Side-chain changes in a minibinder against a bacterial ABM domain-containing protein

The site on this bacterial ABM domain-containing protein posed a mixed chemical problem. Phenylalanines and other nonpolar residues lay among acidic and basic side chains, spread over helices, strands and loops. A binder had to cover oily surface without leaving the neighboring polar groups deprived of both water and partners.

Target sequence: MEIRKNETQLVCIARFIAKEGESDQLIKNLHALLLPTHQEGGCIRYELNQSIDNPHVITFIEKFYDQKTFDSHCNQKYIVDFFKGDKPDHVKEFDVSLHKEILK

Starting sequence of the 88-residue helical minibinder: MSERVKRIAKYIDRIMENGKKGNISAKTAALFATFYFYNLAAAVGKDKEALEKKKKEIEKFLEEGLGGDEKLVEEFKKTLEEIVKKFQ

Here is the predicted structure of the unmutated complex.
Amino acid sequence: MEIRKNETQLVCIARFIAKEGESDQLIKNLHALLLPTHQEGGCIRYELNQSIDNPHVITFIEKFYDQKTFDSHCNQKYIVDFFKGDKPDHVKEFDVSLHKEILK
Amino acid sequence: MSERVKRIAKYIDRIMENGKKGNISAKTAALFATFYFYNLAAAVGKDKEALEKKKKEIEKFLEEGLGGDEKLVEEFKKTLEEIVKKFQ
């Protein structure tokens, strides 16, 4: 059986670590991104998750049709405003990693 | 230098490399690099030399990757300077 990868769609894992005592506010701010992102034509998956083992760790699991639609998402006003606005004050650490989906 | 500072510095390096390789656009890489830089500035405290070194590296990336959009390059540079001032 040959391992196949999705060479077009882009999977992104965005991990946030909230500042001590600020996880609820961070979640509220990130939650506001869900509906607008799901309404983007290129969004296939956009799910917000809280780690069971460390509740300060909040993760998006994302998938987009291609690099172009992912870049379009990242440059939406509500995304740009999140990263440049007062919302970074709740974030201790952020990491984004890019993946190709392994196909059945 | 703390492990957090080292880790954030690596995130900056990796996102800029992804932008250079075309895995994401240079504009997207710049946005994330700027956000990482904010977290770096908060983490380094008063180590102004280390922060200025990383700022210059990001600025070089901005010029090389976004140089055709001079206004955007200057907007990102201004944001980096504002971050430095906030944590002086």

All structures and binding effects described here were predicted by computation, not measured in a laboratory. Each design was made from, and compared with, the best one so far, called the parent. Every swap was in the binder.

Design 1. Changing phenylalanine 32 to methionine was predicted to diminish binding greatly. From helix 2, the ring had packed against target Cys74, Phe83, Phe94 and Val96, whereas the variant could not be placed reliably. Methionine is also nonpolar, but its flexible chain was probably a poor substitute for a broad, rigid ring.

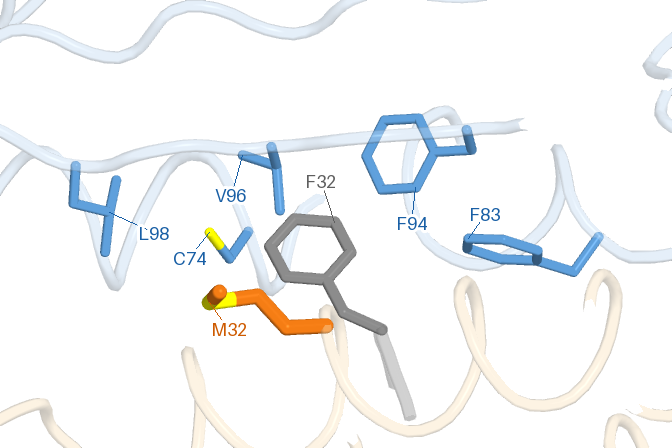
Phenylalanine 32 to methionine, with the old side chain gray, the new one orange, and target Cys74, Phe83, Phe94, Val96 and Leu98 blue. Dashes in these pictures mark polar contacts in a single prediction; only those that persist from model to model count as bonds in the text.

Design 2. Arginine 4 to lysine, asparagine 23 to glutamate and tyrosine 38 to arginine were together computed to be strongly unfavorable. Lys4 and Arg38 formed salt bridges with target Glu93 and Asp89, respectively, and the Glu23 backbone bonded to target Gln67. However, binder Arg7 lost its bridge to Glu93, and binder Tyr11 its hydrogen bonds to target Arg15 and Glu93. The new pairings may have displaced a better polar network.

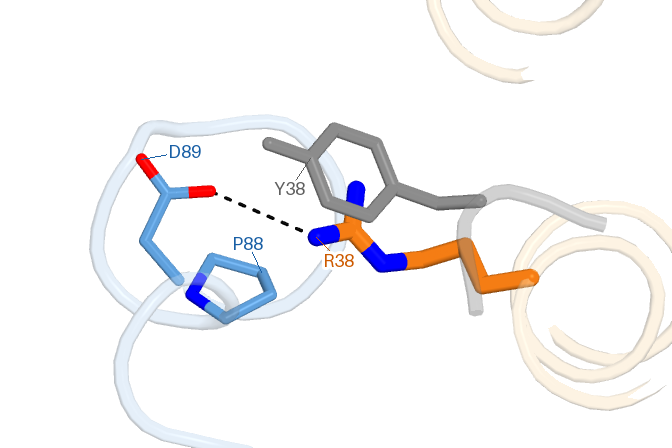
Tyrosine 38 to arginine, beside target Pro88 and Asp89.

Design 3. With tyrosine 38 to histidine, lysine 48 to methionine and threonine 79 to aspartate, the modelled interface improved, and this design became the parent. His38 preserved the packing on target Pro88 and the hydrogen bond to Asp89, while position 48 made no lasting contact before or after. Binder Asp79, on helix 4, added a salt bridge to target Lys84. That bridge was a plausible contributor, although no swap was tested alone.

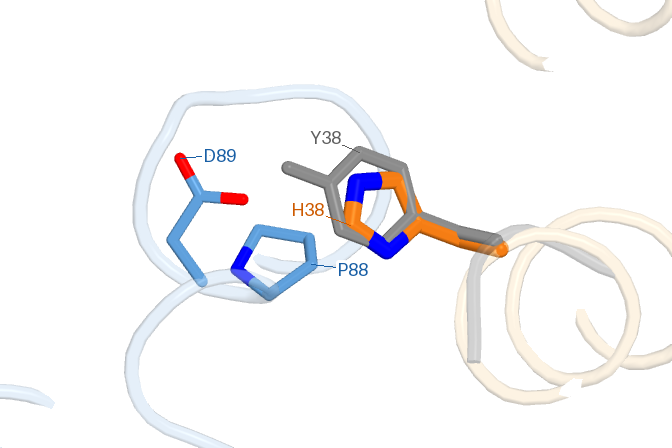
Tyrosine 38 to histidine, beside target Pro88 and Asp89.

Design 4. Arginine 4 to tyrosine, tyrosine 11 to valine and isoleucine 24 to threonine made the modelled interface deteriorate sharply. Tyr4 kept a bond to the backbone of target Lys92 but lost the packing there. Val11 gave up the bonds to target Arg15 and Glu93 and only grazed Phe94, and Thr24 lost the packing on target Phe70 and Leu98. The losses probably added up.

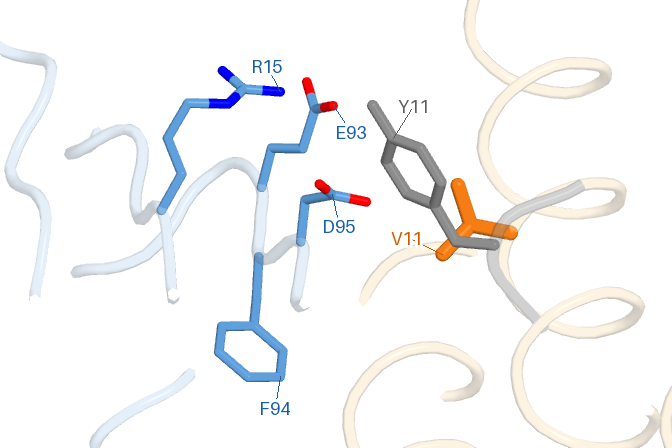
Tyrosine 11 to valine, with target Arg15, Glu93, Phe94 and Asp95.

Design 5. The combination of lysine 27 to isoleucine, threonine 28 to tyrosine and asparagine 39 to aspartate was predicted to diminish binding severely. No dependable bound arrangement emerged. In the parent, Lys27 had rested on target Asn75, Thr28 had bonded to target Asp71 and Asn75, and Asn39 had brushed the target around Glu93. Crowding at position 28 or charge repulsion at position 39 could have contributed.

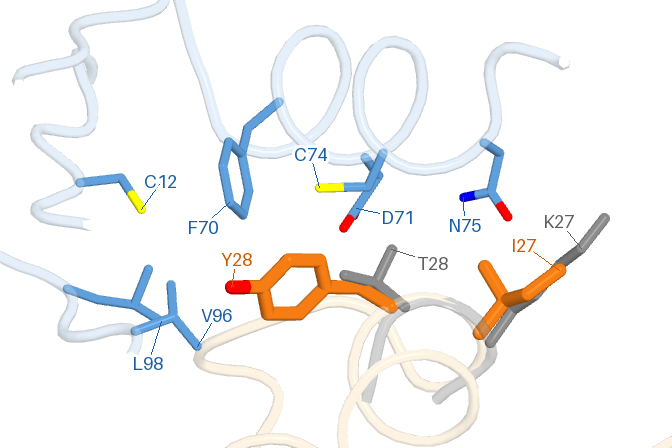
Threonine 28 to tyrosine and lysine 27 to isoleucine, laid onto the parent's pose near target Phe70, Asp71, Cys74 and Asn75.

Design 6. Swapping phenylalanine 35 to leucine was computed to be highly unfavorable. This helix 2 ring had lain among target Phe16, Phe83, Pro88, Val91 and Phe94, and without it the binder's placement became uncertain. Leucine was probably too small to span that nonpolar cluster.

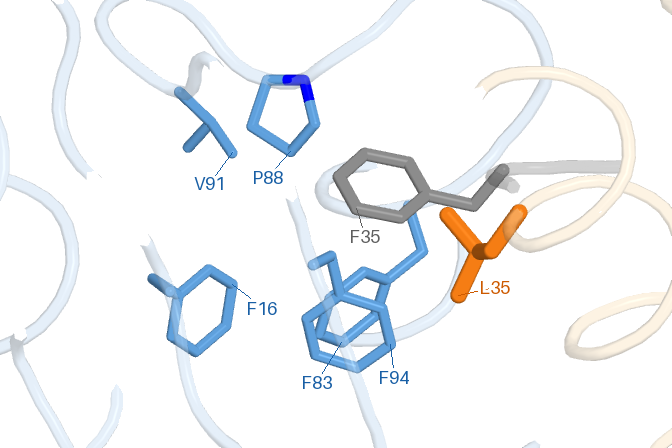
Phenylalanine 35 to leucine, among target Phe16, Phe83, Pro88, Val91 and Phe94.

Design 7. Changing tyrosine 36 to glutamine was predicted to boost binding, and the swap was carried forward. The helix 2 tyrosine had covered target Phe94, Asp95 and Val96 and bonded to the Val96 backbone. Glutamine packed on Phe94 and bonded to that residue's backbone instead. Binder Arg4 shifted from target Lys92 to Glu93, where binder Ile8 gained contact and Tyr11 lost it, and binder Phe35 reached target Phe82. The slimmer amide may have satisfied the strand backbone while letting the helices settle.

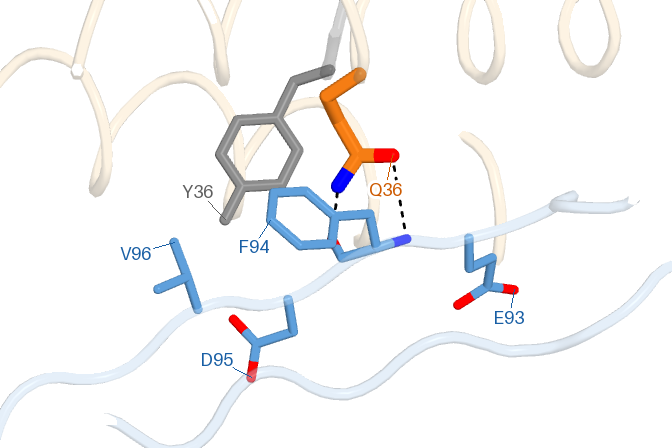
Tyrosine 36 to glutamine, along target Glu93, Phe94, Asp95 and Val96.

Design 8. Alanine 42 to glycine left predicted binding essentially unchanged, and the parent was retained. Neither residue made sustained contact with the target from this part of helix 2. Contacts gained elsewhere, including binder Phe32 against target Phe70, brought no evident benefit.

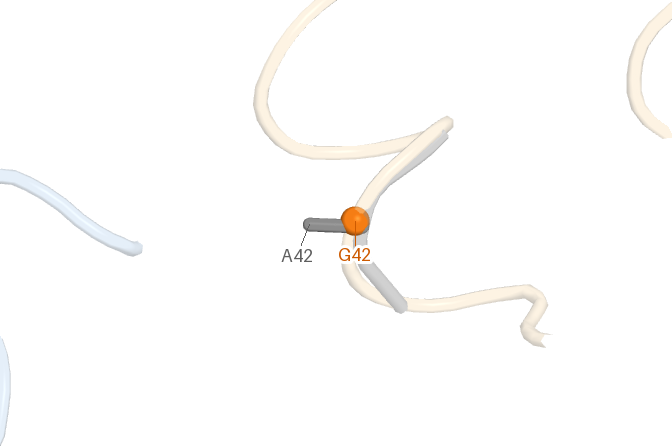
Alanine 42 to glycine, with no target residue near enough to be drawn.

Design 9. After asparagine 23 to aspartate, isoleucine 24 to glutamine and histidine 38 to tryptophan, the modelled interface deteriorated severely. The variant had no trustworthy binding position. In this parent, Asn23 had hardly met the target, Ile24 had packed on target Phe70 and Leu98, and His38 had lain against target Lys87. A polar residue on that oily patch, or a bulky ring beside the target loop, may have been responsible.

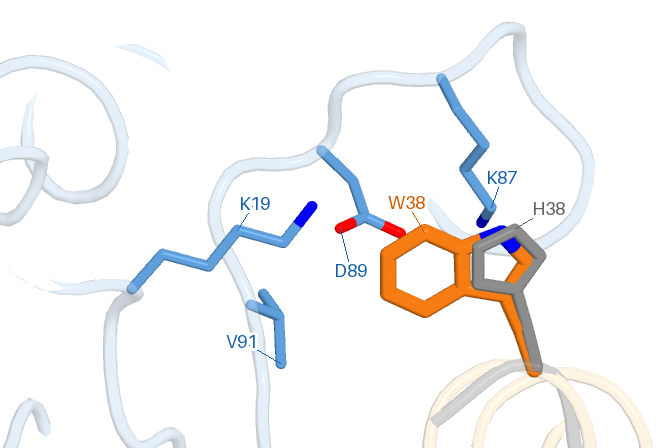
Histidine 38 to tryptophan, laid onto the parent's pose near target Lys19, Lys87, Asp89 and Val91.

Design 10. Swapping asparagine 39 to tryptophan was predicted to diminish binding greatly. Asparagine had packed only on target Lys92, while tryptophan also reached Pro88 and Val91 and bonded to the Val91 backbone. Binder Phe35 lost target Phe82, hinting that the large ring disturbed nearby packing, but the contacts did not explain so large a decline.

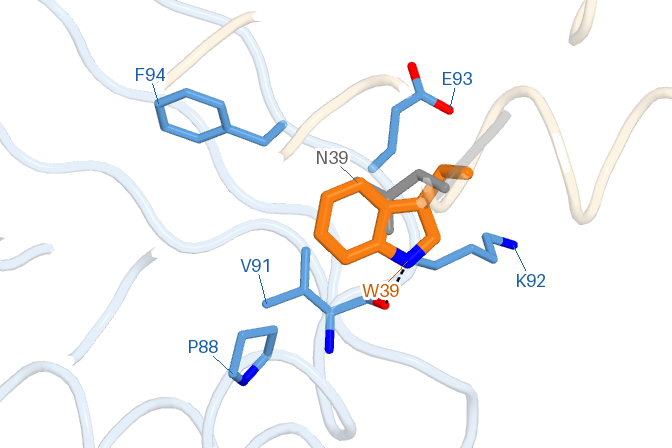
Asparagine 39 to tryptophan, with target Pro88, Val91, Lys92, Glu93 and Phe94.

Design 11. Phenylalanine 32 to leucine, glutamine 36 to leucine and histidine 38 to arginine were jointly computed to be unfavorable. Leu32 held target Phe83 and Phe94 but lost Cys74 and Val96, and Leu36 could not bond to the Phe94 backbone. Binder Phe35 also lost target Phe16 and Phe82. Arg38 gained a salt bridge to target Asp89 and bonds to the Phe83 and Gly85 backbones, which apparently did not fully compensate.

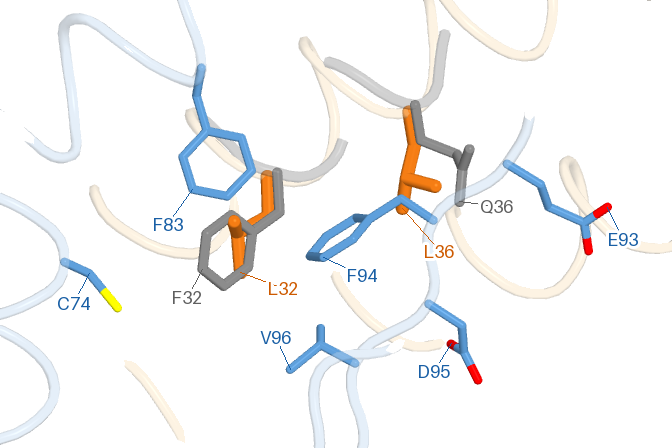
Phenylalanine 32 to leucine and glutamine 36 to leucine, with target Cys74, Phe83, Phe94 and Val96.

Design 12. Changing serine 25 to isoleucine was computed to be about neutral and was not kept. This loop serine had hydrogen-bonded to target Asp71. Isoleucine packed on the same residue and bonded to it through the binder backbone, which suggested that the hydroxyl was dispensable.

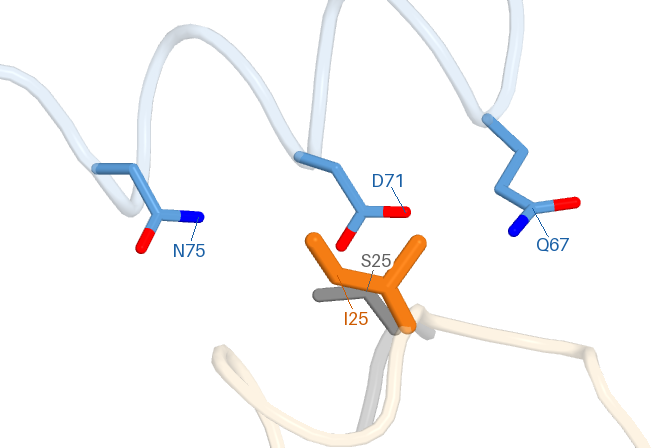
Serine 25 to isoleucine, near target Gln67, Asp71 and Asn75.

Design 13. With tyrosine 11 to lysine, the modelled interface deteriorated sharply. The helix 1 tyrosine had hydrogen-bonded to target Arg15. Lysine kept the packing on target Asp95 and formed a salt bridge with Glu93, but placed its positive charge close to Arg15. Repulsion probably outweighed the new pairing.

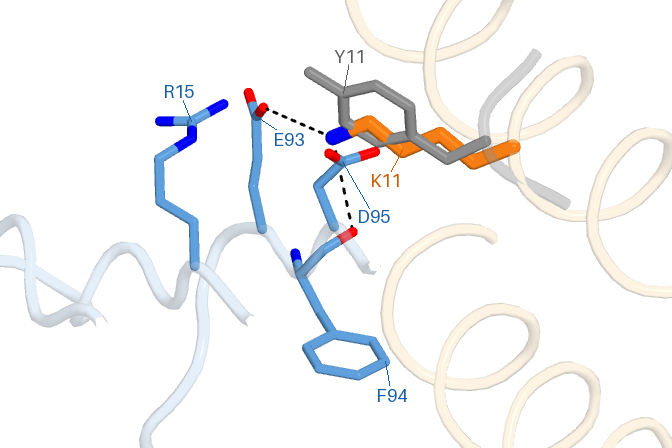
Tyrosine 11 to lysine, with target Arg15, Glu93, Phe94 and Asp95.

Design 14. Phenylalanine 32 to tyrosine made little difference to predicted binding, so the parent stayed. The new ring retained target Phe83, Phe94 and Val96 and exchanged Cys74 for Phe70. Set beside the methionine result, this suggested that the patch favored an aromatic ring and could accommodate an added hydroxyl.

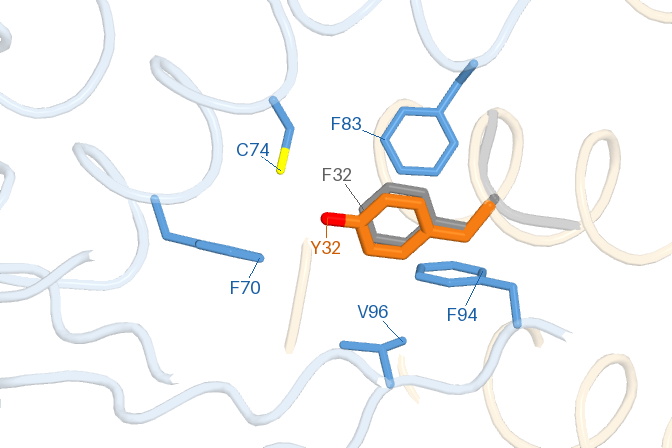
Phenylalanine 32 to tyrosine, among target Phe70, Cys74, Phe83, Phe94 and Val96.

Design 15. Asparagine 23 to leucine, glutamine 36 to methionine and asparagine 39 to tryptophan were computed to be very unfavorable in combination. The complex could not be modelled with confidence. Methionine lacked the amide that had bonded to the backbone of target Phe94. Trp39 had already been damaging alone and may have sufficed here, leaving the effects of the other swaps unresolved.

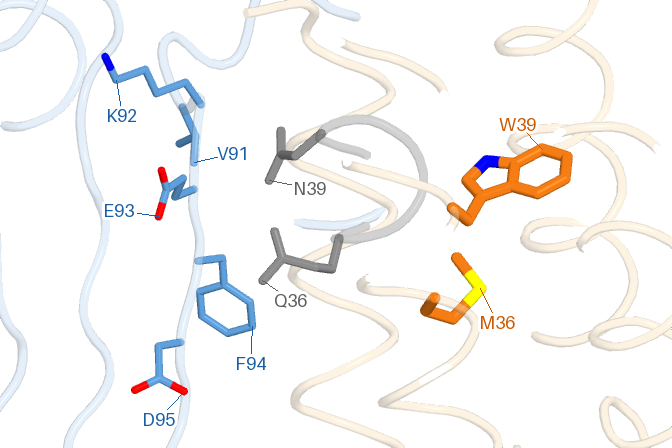
Glutamine 36 to methionine and asparagine 39 to tryptophan, laid onto the parent's pose along target Val91 through Asp95.

Design 16. Swapping threonine 28 to lysine was predicted to diminish binding greatly. Threonine had bonded to target Asp71 and packed on Cys74. Lysine packed on target Phe70 and Cys74 but formed neither a hydrogen bond nor a salt bridge with Asp71, and binder Phe32 lost its contact with Cys74. The long chain probably fitted poorly where these helices met.

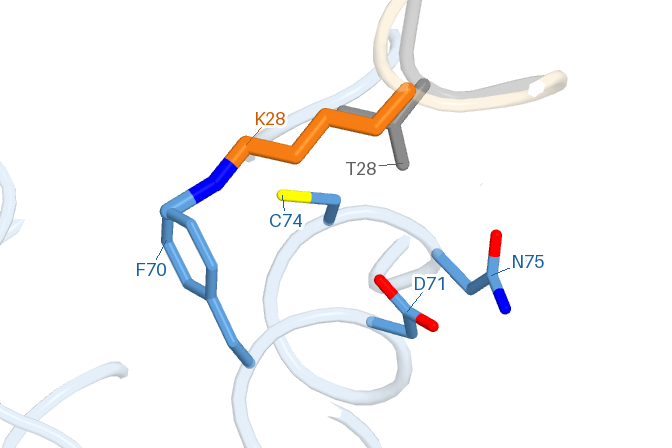
Threonine 28 to lysine, with target Phe70, Asp71, Cys74 and Asn75.

Design 17. After threonine 28 to serine, the modelled interface was about as good as before, and threonine was retained. Serine preserved both the hydrogen bond to target Asp71 and the packing on Cys74. A small hydroxyl-bearing side chain appeared sufficient, with or without the methyl group.

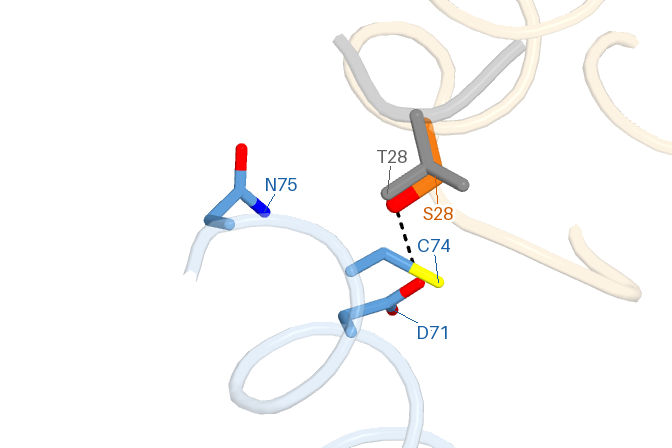
Threonine 28 to serine, with target Asp71, Cys74 and Asn75.

Design 18. Isoleucine 8 to valine, tyrosine 11 to histidine and histidine 38 to glutamine left predicted binding about level and were not adopted. Val8 still packed on target Glu93. His11 exchanged the bond to target Arg15 for bonds to the Phe94 and Val96 backbones, and Gln38 traded packing on target Lys87 for a bond to Asp89. Gains and losses seemed to balance.

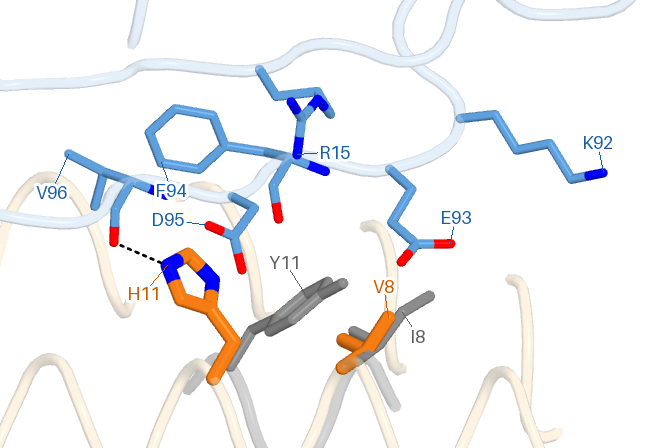
Tyrosine 11 to histidine and isoleucine 8 to valine, with target Arg15 and Lys92 through Val96.

The best design overall was design 7, which carried tyrosine 36 to glutamine, tyrosine 38 to histidine, lysine 48 to methionine and threonine 79 to aspartate. It was predicted to bind far better than the starting design, and its interface was modelled with confidence.

Final sequence: MSERVKRIAKYIDRIMENGKKGNISAKTAALFATFQFHNLAAAVGKDMEALEKKKKEIEKFLEEGLGGDEKLVEEFKKDLEEIVKKFQ

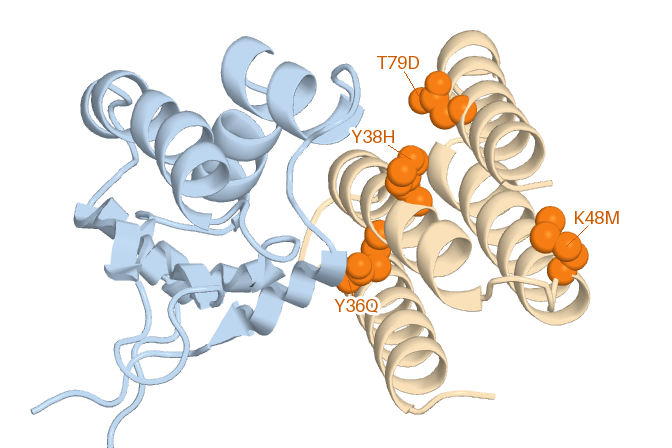
The whole final complex, with the target pale blue, the binder pale orange and the side chains that differ from the start as orange spheres.

The predictions favored a nonpolar center on binder helix 2, with Leu31, Phe32 and Phe35 covering the target surface around Phe83 and Phe94. Position 32 accepted phenylalanine or tyrosine, and position 35 did much better with phenylalanine than with leucine. Binder Ile24 extended this cover to target Phe70 and Leu98, although it was only ever changed alongside other residues.

Around that center, the predictions favored well-fitted polar groups: threonine or serine at binder position 28 for target Asp71, glutamine at 36 for the backbone of target Phe94, and an uncharged hydrogen-bonding ring at 11, either tyrosine or possibly histidine. Binder Arg7, Arg14 and Asp79 paired with target Glu93, Asp95 and Lys84, respectively, though the individual worth of these bridges was not isolated. Binder positions 25 and 42 tolerated the swaps tried. The modelled results argued against replacing the central rings with aliphatic chains, placing lysine at 28 or beside target Arg15, and putting tryptophan at 39, even where the change added a salt bridge or extra packing.